# Designing a minibinder against ribulose-5-phosphate 4-epimerase

The binder covers the N-terminal stretch of ribulose-5-phosphate 4-epimerase from Dissulfuribacter thermophilus, a mostly helical surface that begins hydrophobic and becomes polar farther along.

Target sequence: MKVFRFLREMDYISVRKKICKISQLLYHRGLISGGDGNVSIRIKGVDRIIVTPSGYHKGLMEPNDLVVVDHEGRVLSGPKPTSELELHLRVYERRPDVFGIVHAHPPWTTALYLAGKEVNDPPILTEAHEVIGKVSVIPYAAPGSKDLADKVADALMDSRVCVLMNHGVVTCGCDLMEAFMLMESLENCSKVTVFTHLLGGPQSFISIPESPSKK

Starting binder, 71 residues: SMAILARQYRMLQAALRELQAELRKFENGELSDEEAKRQGLPSRQEVEDGIALARKLMRDVAQDAREEAAQ

A model of the two together, with the target as the first chain:
């Protein structure tokens, strides 16, 4: 019966639309390409996480393409979840205050950190200190592995932003919008930082102490 | 908007009525799970699960409408 498709589309429709919209923005901003990247929201008060599927073009998803899982990763509705589901689950397990996660492949940030530099040292950008705060960095671990998931969850205990060397970035927040804005801000700051180094290196610095960081 | 929420609520009501009509076929002995499978129709349990989901979604839409009205 067609009624079941309609009911599935209506189930968590607001949350599903938000994930689709943020994924579309990630694509248009060049933060993801093809089928890479993944996004999730944890539902307050119910053991449900809504997450992007594996192998889908994240800029073309419909609400019905998204996956509903429980805290153990059991699929309750939808297609095969992202191959990186475990890192989302581990972060949510470790951070009860986190309700949104973004994993993307921001090219300026990835290039900056591969070059052995950082967005917040030396301190040259107000946004890096007042909005982004602490940026954790973890060494290479195989994509989709338990090792990667454990390292990300550990790193995000005291930050909202984690650079995965040779791979990409994970951000988290009290909602998906916070996680997304951190990803955007990080990439914008990284781009400025890269250009600063190409132009002969930073010549002007800000004073710390910083504004309160967000964990 | 309120107009979108009202339309969604009416569509959910129609879905609920359709599922309730299917459930009555099982209750009246007019349909069995074996016959439903042969016809490519949902089982009795799937129909009951659909009814529960439709009711939950109607509560969600009603709550969204109350929040919109309270702005």
């Amino acid at each position: 019966m067609k009624v079941f498709r309609f009911l599935r589309e209506m189930d968590y429709i607001s949350v599903r639309k938000k994930i689709c919209k943020i994924s579309q923005l990630l694509y248009h901003r060049g933060l993801i390409s093809g089928g890479d990247g993944n996004v999730s929201i944890r539902i307050k008060g119910v053991d449900r996480i809504i997450v992007t599927p594996s192998g889908y073009h994240k800029g073309l998803m419909e609400p019905n393409d998204l996956v509903v899982v429980d805290h153990e990763g059991r699929v309750l509705s939808g297609p095969k979840p992202t191959s990186e589901l475990e890192l989302h689950l581990r972060v949510y397990e470790r951070r009860p205050d986190v309700f949104g996660i973004v994993h993307a492949h921001p090219p300026w940030t990835t290039a900056l950190y591969l070059a052995g530099k950082e967005v917040n040292d030396p301190p040259i950008l107000t946004e890096a200190h007042e909005v982004i705060g602490k940026v954790s960095v973890i060494p290479y671990a195989a994509p989709g592995s338990k090792d990667l998931a454990d390292k990300v969850a550990d790193a995000l205990m005291d930050s909202r932003v984690c650079v995965l060397m040779n791979h990409g970035v994970v951000t988290c927040g009290c909602d998906l919008m916070e996680a997304f804005m951190l990803m955007e801000s990080l990439e914008n700051c990284s781009k400025v930082t890269v250009f600063t180094h190409l132009l002969g290196g930073p010549q002007s610095f800000i004073s710390i102490p910083e504004s309160p960081s967000k964990k | 908007s309120m107009a979108i929420l009202a339309r969604q609520y009416r569509m959910l009501q129609a879905a609920l009525r359709e599922l309730q009509a299917e459930l009555r076929k099982f209750e009246n002995g007019e349909l069995s799970d074996e016959e439903a499978k042969r016809q490519g129709l949902p089982s009795r349990q799937e129909v009951e699960d659909g009814i529960a989901l439709a009711r939950k979604l109607m509560r969600d839409v009603a709550q969204d409408a109350r929040e919109e009205a309270a702005q």

On the target, Met1, Val3, Phe4, Phe6, Leu7 and Met10 form a nonpolar patch, followed by Asp11, Ser14, Lys17, Lys18 and Lys21. The binder meets the patch with helix 1, helix 3 and the loop residue Pro42.

Each variant places substitutions in the working design, the best binder so far. All structures and binding outcomes are computational estimates, and none has been measured.

## 1. Leu19Pro

Predicted binding after Leu19Pro is worse than that of the starting design. Leu19 in helix 1 rests against target Val3 and Phe4, whereas the variant has no reliable pose. Proline probably both shrinks this nonpolar contact and disturbs the helix.

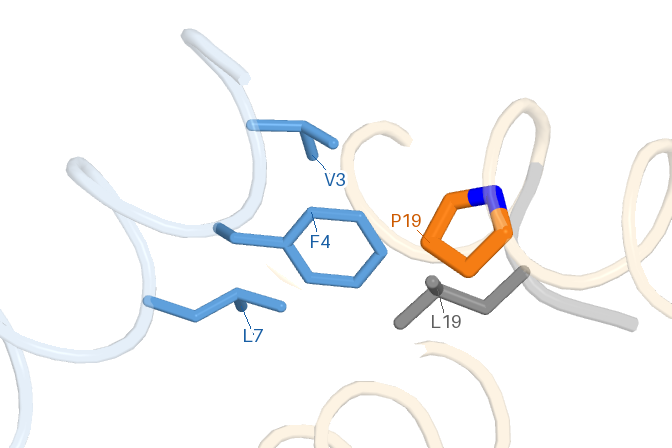
Leu19Pro, with the old side chain gray, the new one orange, and target Val3, Phe4 and Leu7 blue. These views use one predicted model apiece and draw its polar contacts as dashes; only those that persist from model to model count as bonds in the text.

## 2. Leu12Phe and Ala54Asn

Placed in the working design, Leu12Phe and Ala54Asn shift predicted binding sharply for the worse. Leu12 in helix 1 contacts target Phe6 and Met10, and Ala54 in helix 3 contacts target Leu7. The variant cannot be placed confidently, perhaps because either larger side chain crowds the patch.

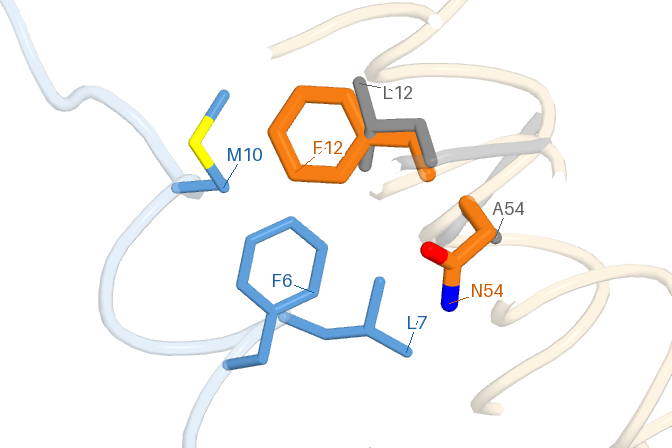
Leu12Phe and Ala54Asn on the earlier pose, with target Phe6, Leu7 and Met10.

## 3. Met11Gln

For Met11Gln, predicted affinity goes up. Glutamine in helix 1 lies against target Phe6 as methionine does, and binder Asp64 gains a salt bridge to target Lys21. A polar tip may suit this position while the carbon chain preserves packing. The substitution is carried forward.

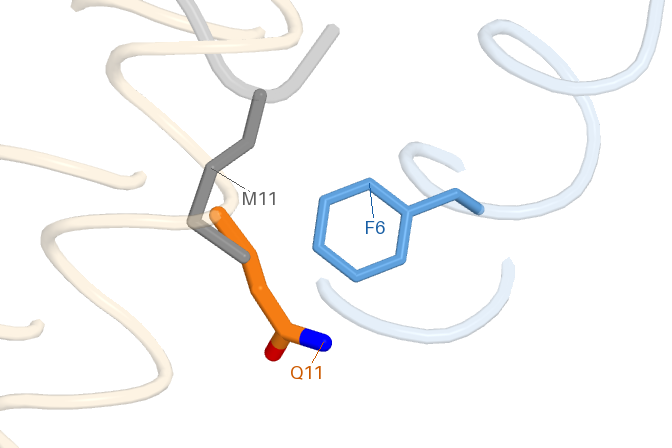
Met11Gln beside target Phe6.

## 4. Arg38Lys and Gln63Glu

With Arg38Lys and Gln63Glu, the binder is predicted to rank below the working design. Neither position, in helices 2 and 3 respectively, steadily contacts the target before or after. A hydrogen bond from binder Asp60 to target Ser14 disappears, suggesting an indirect effect.

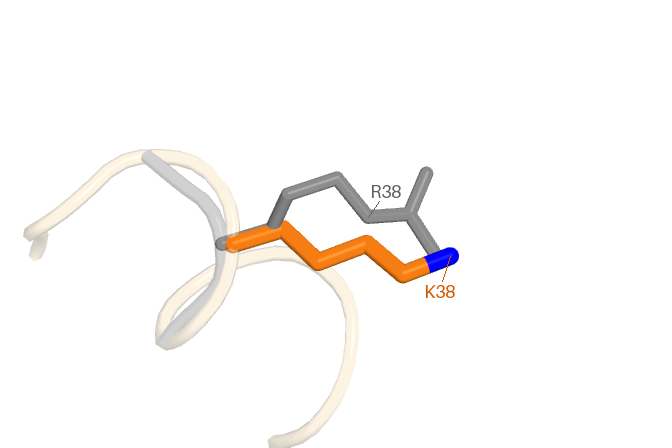
Arg38Lys, with the old binder laid onto the new pose and no target residue near enough to draw.

## 5. Ile4Glu and Ser43Thr

According to the model, Ile4Glu with Ser43Thr likely enhances binding. Binder positions 4, in helix 1, and 43, in a loop, make no lasting target contact in either form, so contacts do not explain the gain. Both substitutions are kept.

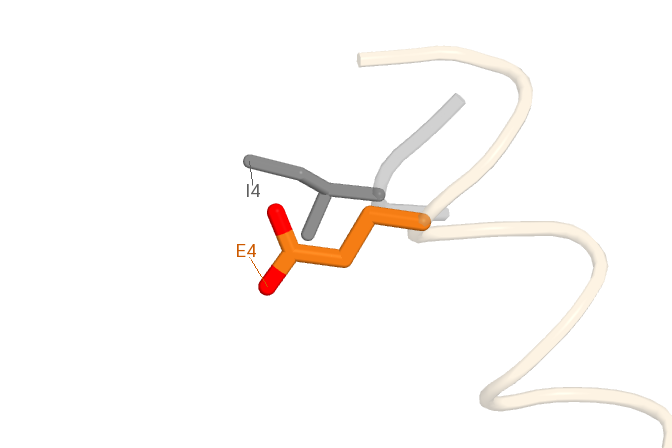
Ile4Glu, with no target residue near enough to draw.

## 6. Glu46Arg and Lys56Arg

Modelled binding after Glu46Arg and Lys56Arg is far worse than that of the working design. In helix 3, Glu46 grazes target Phe4, while Lys56 forms a salt bridge with target Asp11 but sits near target Lys18. No dependable pose emerges. The added positive charge may suit this lysine-bearing surface poorly.

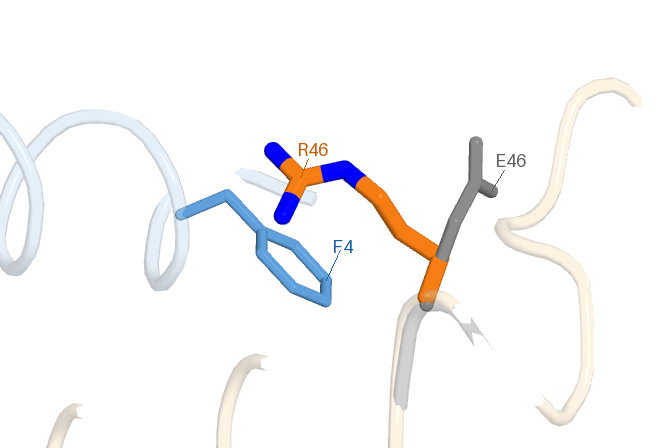
Glu46Arg on the earlier pose, with target Phe4.

## 7. Glu22Arg

Introducing Glu22Arg moves computed binding in a strongly unfavorable direction. This helix 1 position still touches target Met1, but binder Glu18 loses its own contact there. Binder Asp60 loses its hydrogen bond to target Ser14, and binder Lys56 parts from target Lys18. The charge reversal seems to unsettle distant contacts.

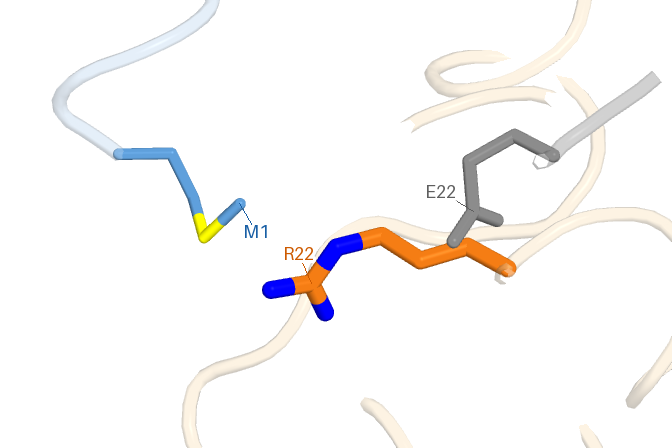
Glu22Arg beside target Met1.

## 8. Ala54Arg

For Ala54Arg, predicted affinity drops steeply. The alanine methyl group fits against target Leu7, and with arginine the binder's placement becomes uncertain. This single substitution suggests that the position has little room for a long, charged side chain.

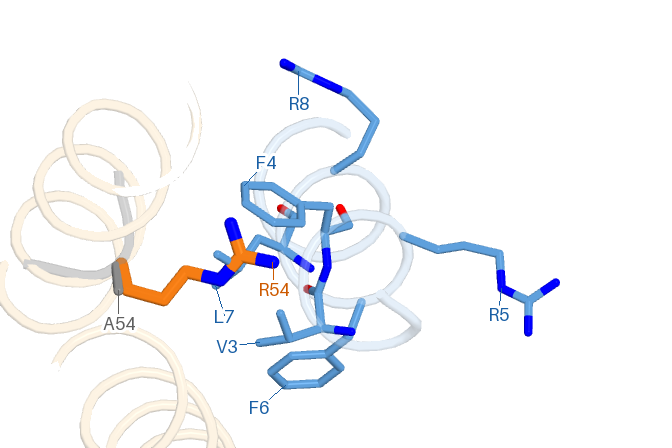
Ala54Arg on the earlier pose, with target residues Val3 through Arg8.

## 9. Glu22Phe and Leu53Tyr

With Glu22Phe and Leu53Tyr, the binder is expected to rank far below the working design. Glu22 normally meets target Met1, and Leu53 in helix 3 meets target Leu7 and Asp11. The variant lacks a trustworthy pose, and either rigid ring may be hard to accommodate.

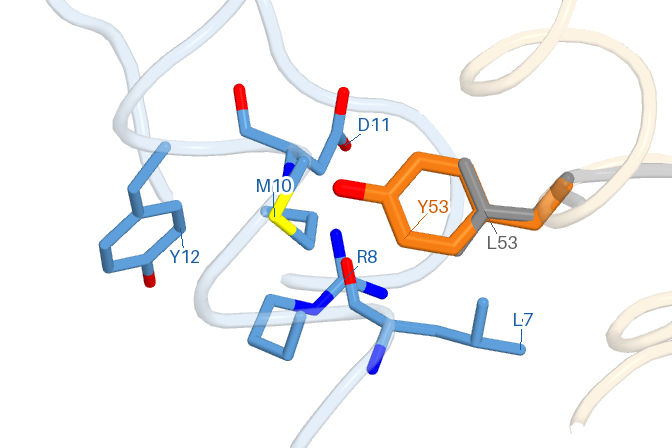
Leu53Tyr on the earlier pose, with target residues including Leu7 and Asp11.

## 10. Glu18Lys

The model indicates that Glu18Lys likely diminishes binding greatly. Glutamate in helix 1 lies against target Met1 and Val3, whereas lysine only brushes Val3. Binder Asp60 loses its links to target Ser14 and Lys18, and binder Lys56 moves away from that lysine. Again, charge reversal appears to shift the binder.

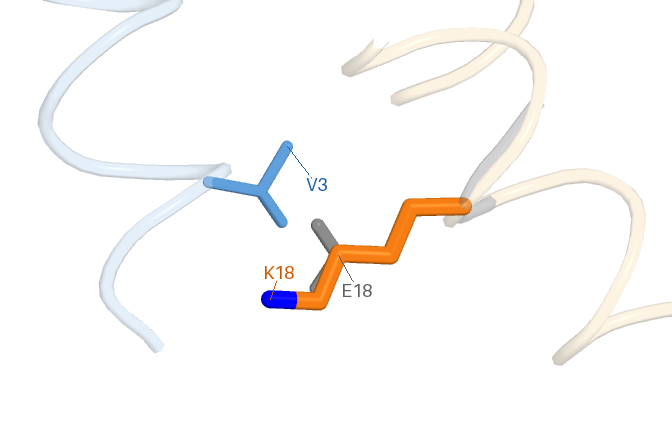
Glu18Lys near target Val3, with the old binder laid onto the new pose.

## 11. Ala54Pro and Leu57Tyr

Predicted binding after Ala54Pro and Leu57Tyr is much weaker than that of the working design. Both original helix 3 residues touch target Leu7, and Leu57 also reaches target Met10 and Asp11. No convincing pose remains. Proline may distort the helix, and tyrosine may overfill the leucine's space.

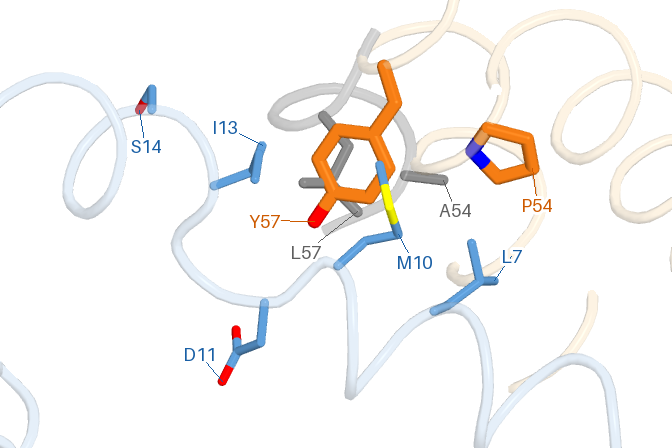
Leu57Tyr and Ala54Pro, with target residues including Leu7, Met10 and Asp11.

## 12. Leu12Asn and Val47Ile

In the working design, Leu12Asn and Val47Ile shift modelled binding very unfavorably. Leu12 covers target Phe6 and Met10, while Val47 in helix 3 only skims target Phe4. The new pose is unresolved. Losing leucine's nonpolar surface is a plausible cause, though the pair does not isolate it.

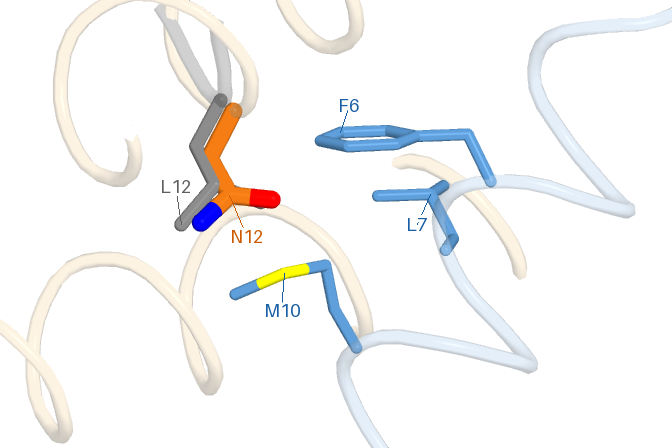
Leu12Asn on the earlier pose, with target Phe6, Leu7 and Met10.

## 13. Leu12Gln and Leu53Phe

For Leu12Gln with Leu53Phe, computed affinity falls sharply. The two leucines together cover target Phe6, Leu7, Met10 and Asp11, and their replacements yield no reliable pose. Glutamine adds polarity and phenylalanine changes shape, either of which could spoil the fit.

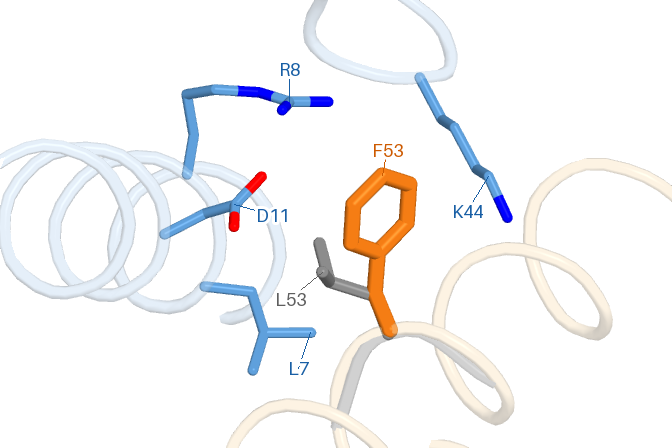
Leu53Phe on the earlier pose, with target Leu7, Arg8, Asp11 and Lys44.

## 14. Leu53Glu and Leu57Gln

With Leu53Glu and Leu57Gln, the binder is predicted to rank far beneath the working design. Both leucines contact target Leu7 and Asp11, and the variant cannot be positioned with confidence. Polar groups probably cover target Leu7 poorly, and glutamate may also repel target Asp11.

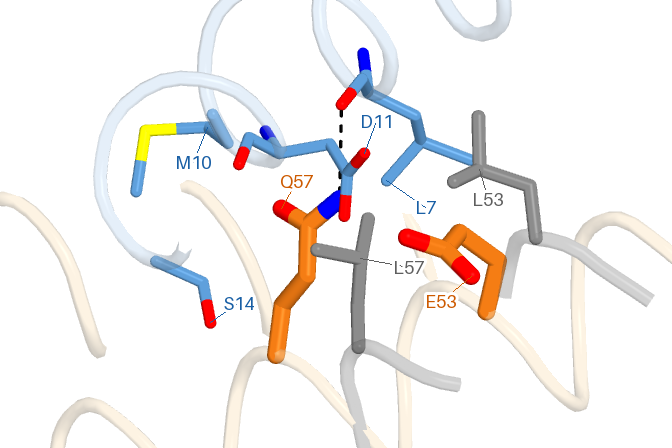
Leu57Gln and Leu53Glu, with target Leu7, Met10, Asp11 and Ser14.

## 15. Leu57Ala

By the model's estimate, Leu57Ala likely weakens binding severely. Alanine retains contact with target Met10 but no longer reaches target Leu7 or Asp11, suggesting that leucine's size matters. Elsewhere, binder Glu4 gains a salt bridge to target Lys17, and binder Lys56 leaves target Lys18 for Tyr12. Binder Glu18 loses target Met1, and binder Asp60 loses target Ser14.

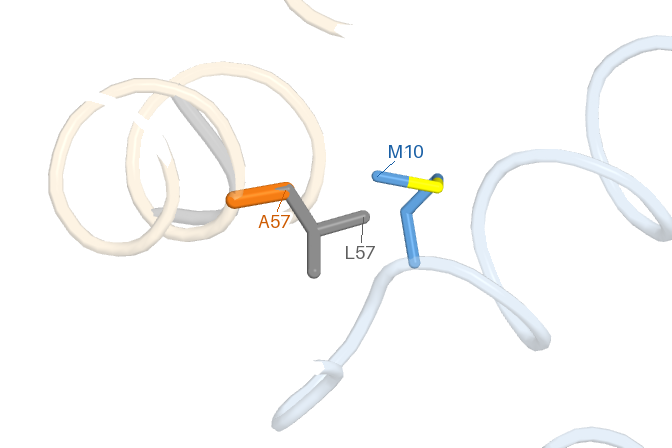
Leu57Ala near target Met10, with the old binder laid onto the new pose.

## 16. Ser32Thr and Lys56Asp

Predicted binding after Ser32Thr and Lys56Asp is better than that of the working design. Binder loop position 32 has no steady target contact either way. Asp56 has none either, giving up the lysine's salt bridge to target Asp11 along with its like-charge approach to target Lys18. Relief of repulsion may outweigh the lost bridge, although neither substitution is tested alone. Both are carried forward.

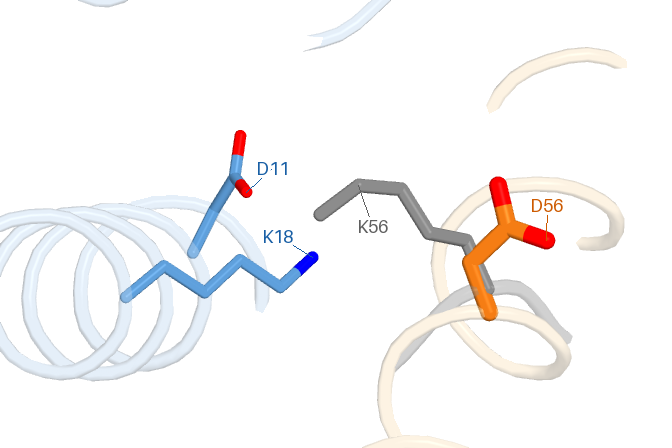
Lys56Asp with target Asp11 and Lys18.

## 17. Ala15Pro and Glu18Leu

Adding Ala15Pro and Glu18Leu shifts expected binding steeply downward. In helix 1, Ala15 touches target Phe6, and proline adds target Val3 and Leu7. Leu18 keeps the contacts with target Met1 and Val3. However, binder Leu12 loses target Phe6, and binder Asp64 loses its salt bridges to target Lys17 and Lys21, possibly through helix distortion.

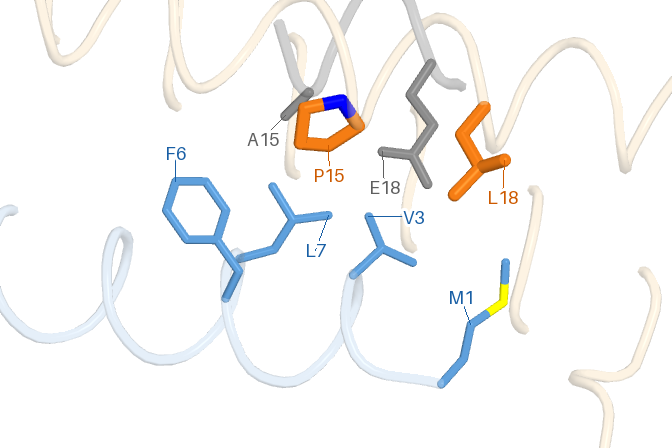
Ala15Pro and Glu18Leu, with target Met1, Val3, Phe6 and Leu7.

## 18. Glu18Met and Ala54Glu

For Glu18Met with Ala54Glu, predicted affinity is far lower. The original residues contact target Met1, Val3 and Leu7, but the variant has no credible pose. Glutamate may be too large and polar beside target Leu7, and removing the charge at binder position 18 may contribute.

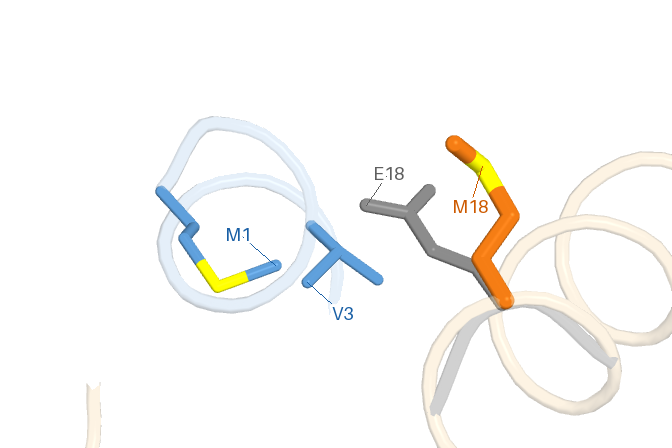
Glu18Met on the earlier pose, with target Met1 and Val3.

## What this target wants from a binder

The best design carries Ile4Glu, Met11Gln, Ser32Thr, Ser43Thr and Lys56Asp. It is predicted to bind far better than the start, with a confidently modelled interface.

Final sequence: SMAELARQYRQLQAALRELQAELRKFENGELTDEEAKRQGLPTRQEVEDGIALARDLMRDVAQDAREEAAQ

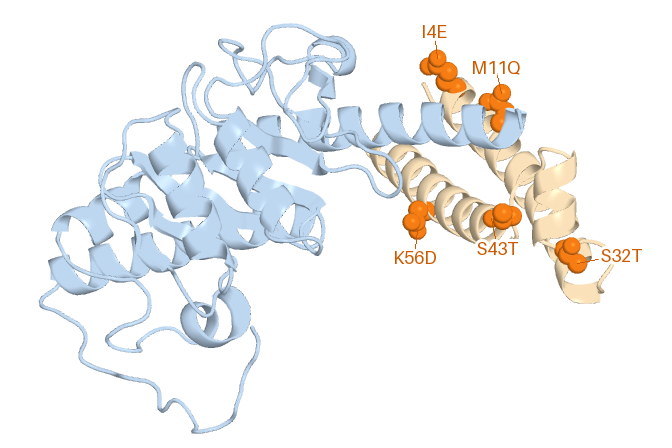
The final complex, with the target pale blue, the binder pale orange, and side chains that differ from the start as orange spheres.

The predictions favor binder leucines at 12, 19, 53 and 57 over the nonpolar patch, with small alanines at 15 and 54. Single substitutions support this at 19, 54 and 57, while the other evidence comes from pairs. Binder Gln8 and Pro42 add packing but are never varied, and glutamine is preferred to methionine at 11.

Around this core, the predictions favor acidic side chains. Binder Glu18 and Glu22 cover the target's N-terminus, Asp60 pairs with target Ser14 and Lys18, Asp64 with target Lys17 and Lys21, and Glu67 with target Lys21.

They disfavor positive charge at binder positions 18 and 22, and possibly 56, as well as helix prolines, larger residues at 54, and variants that make the core leucines shorter, polar or aromatic.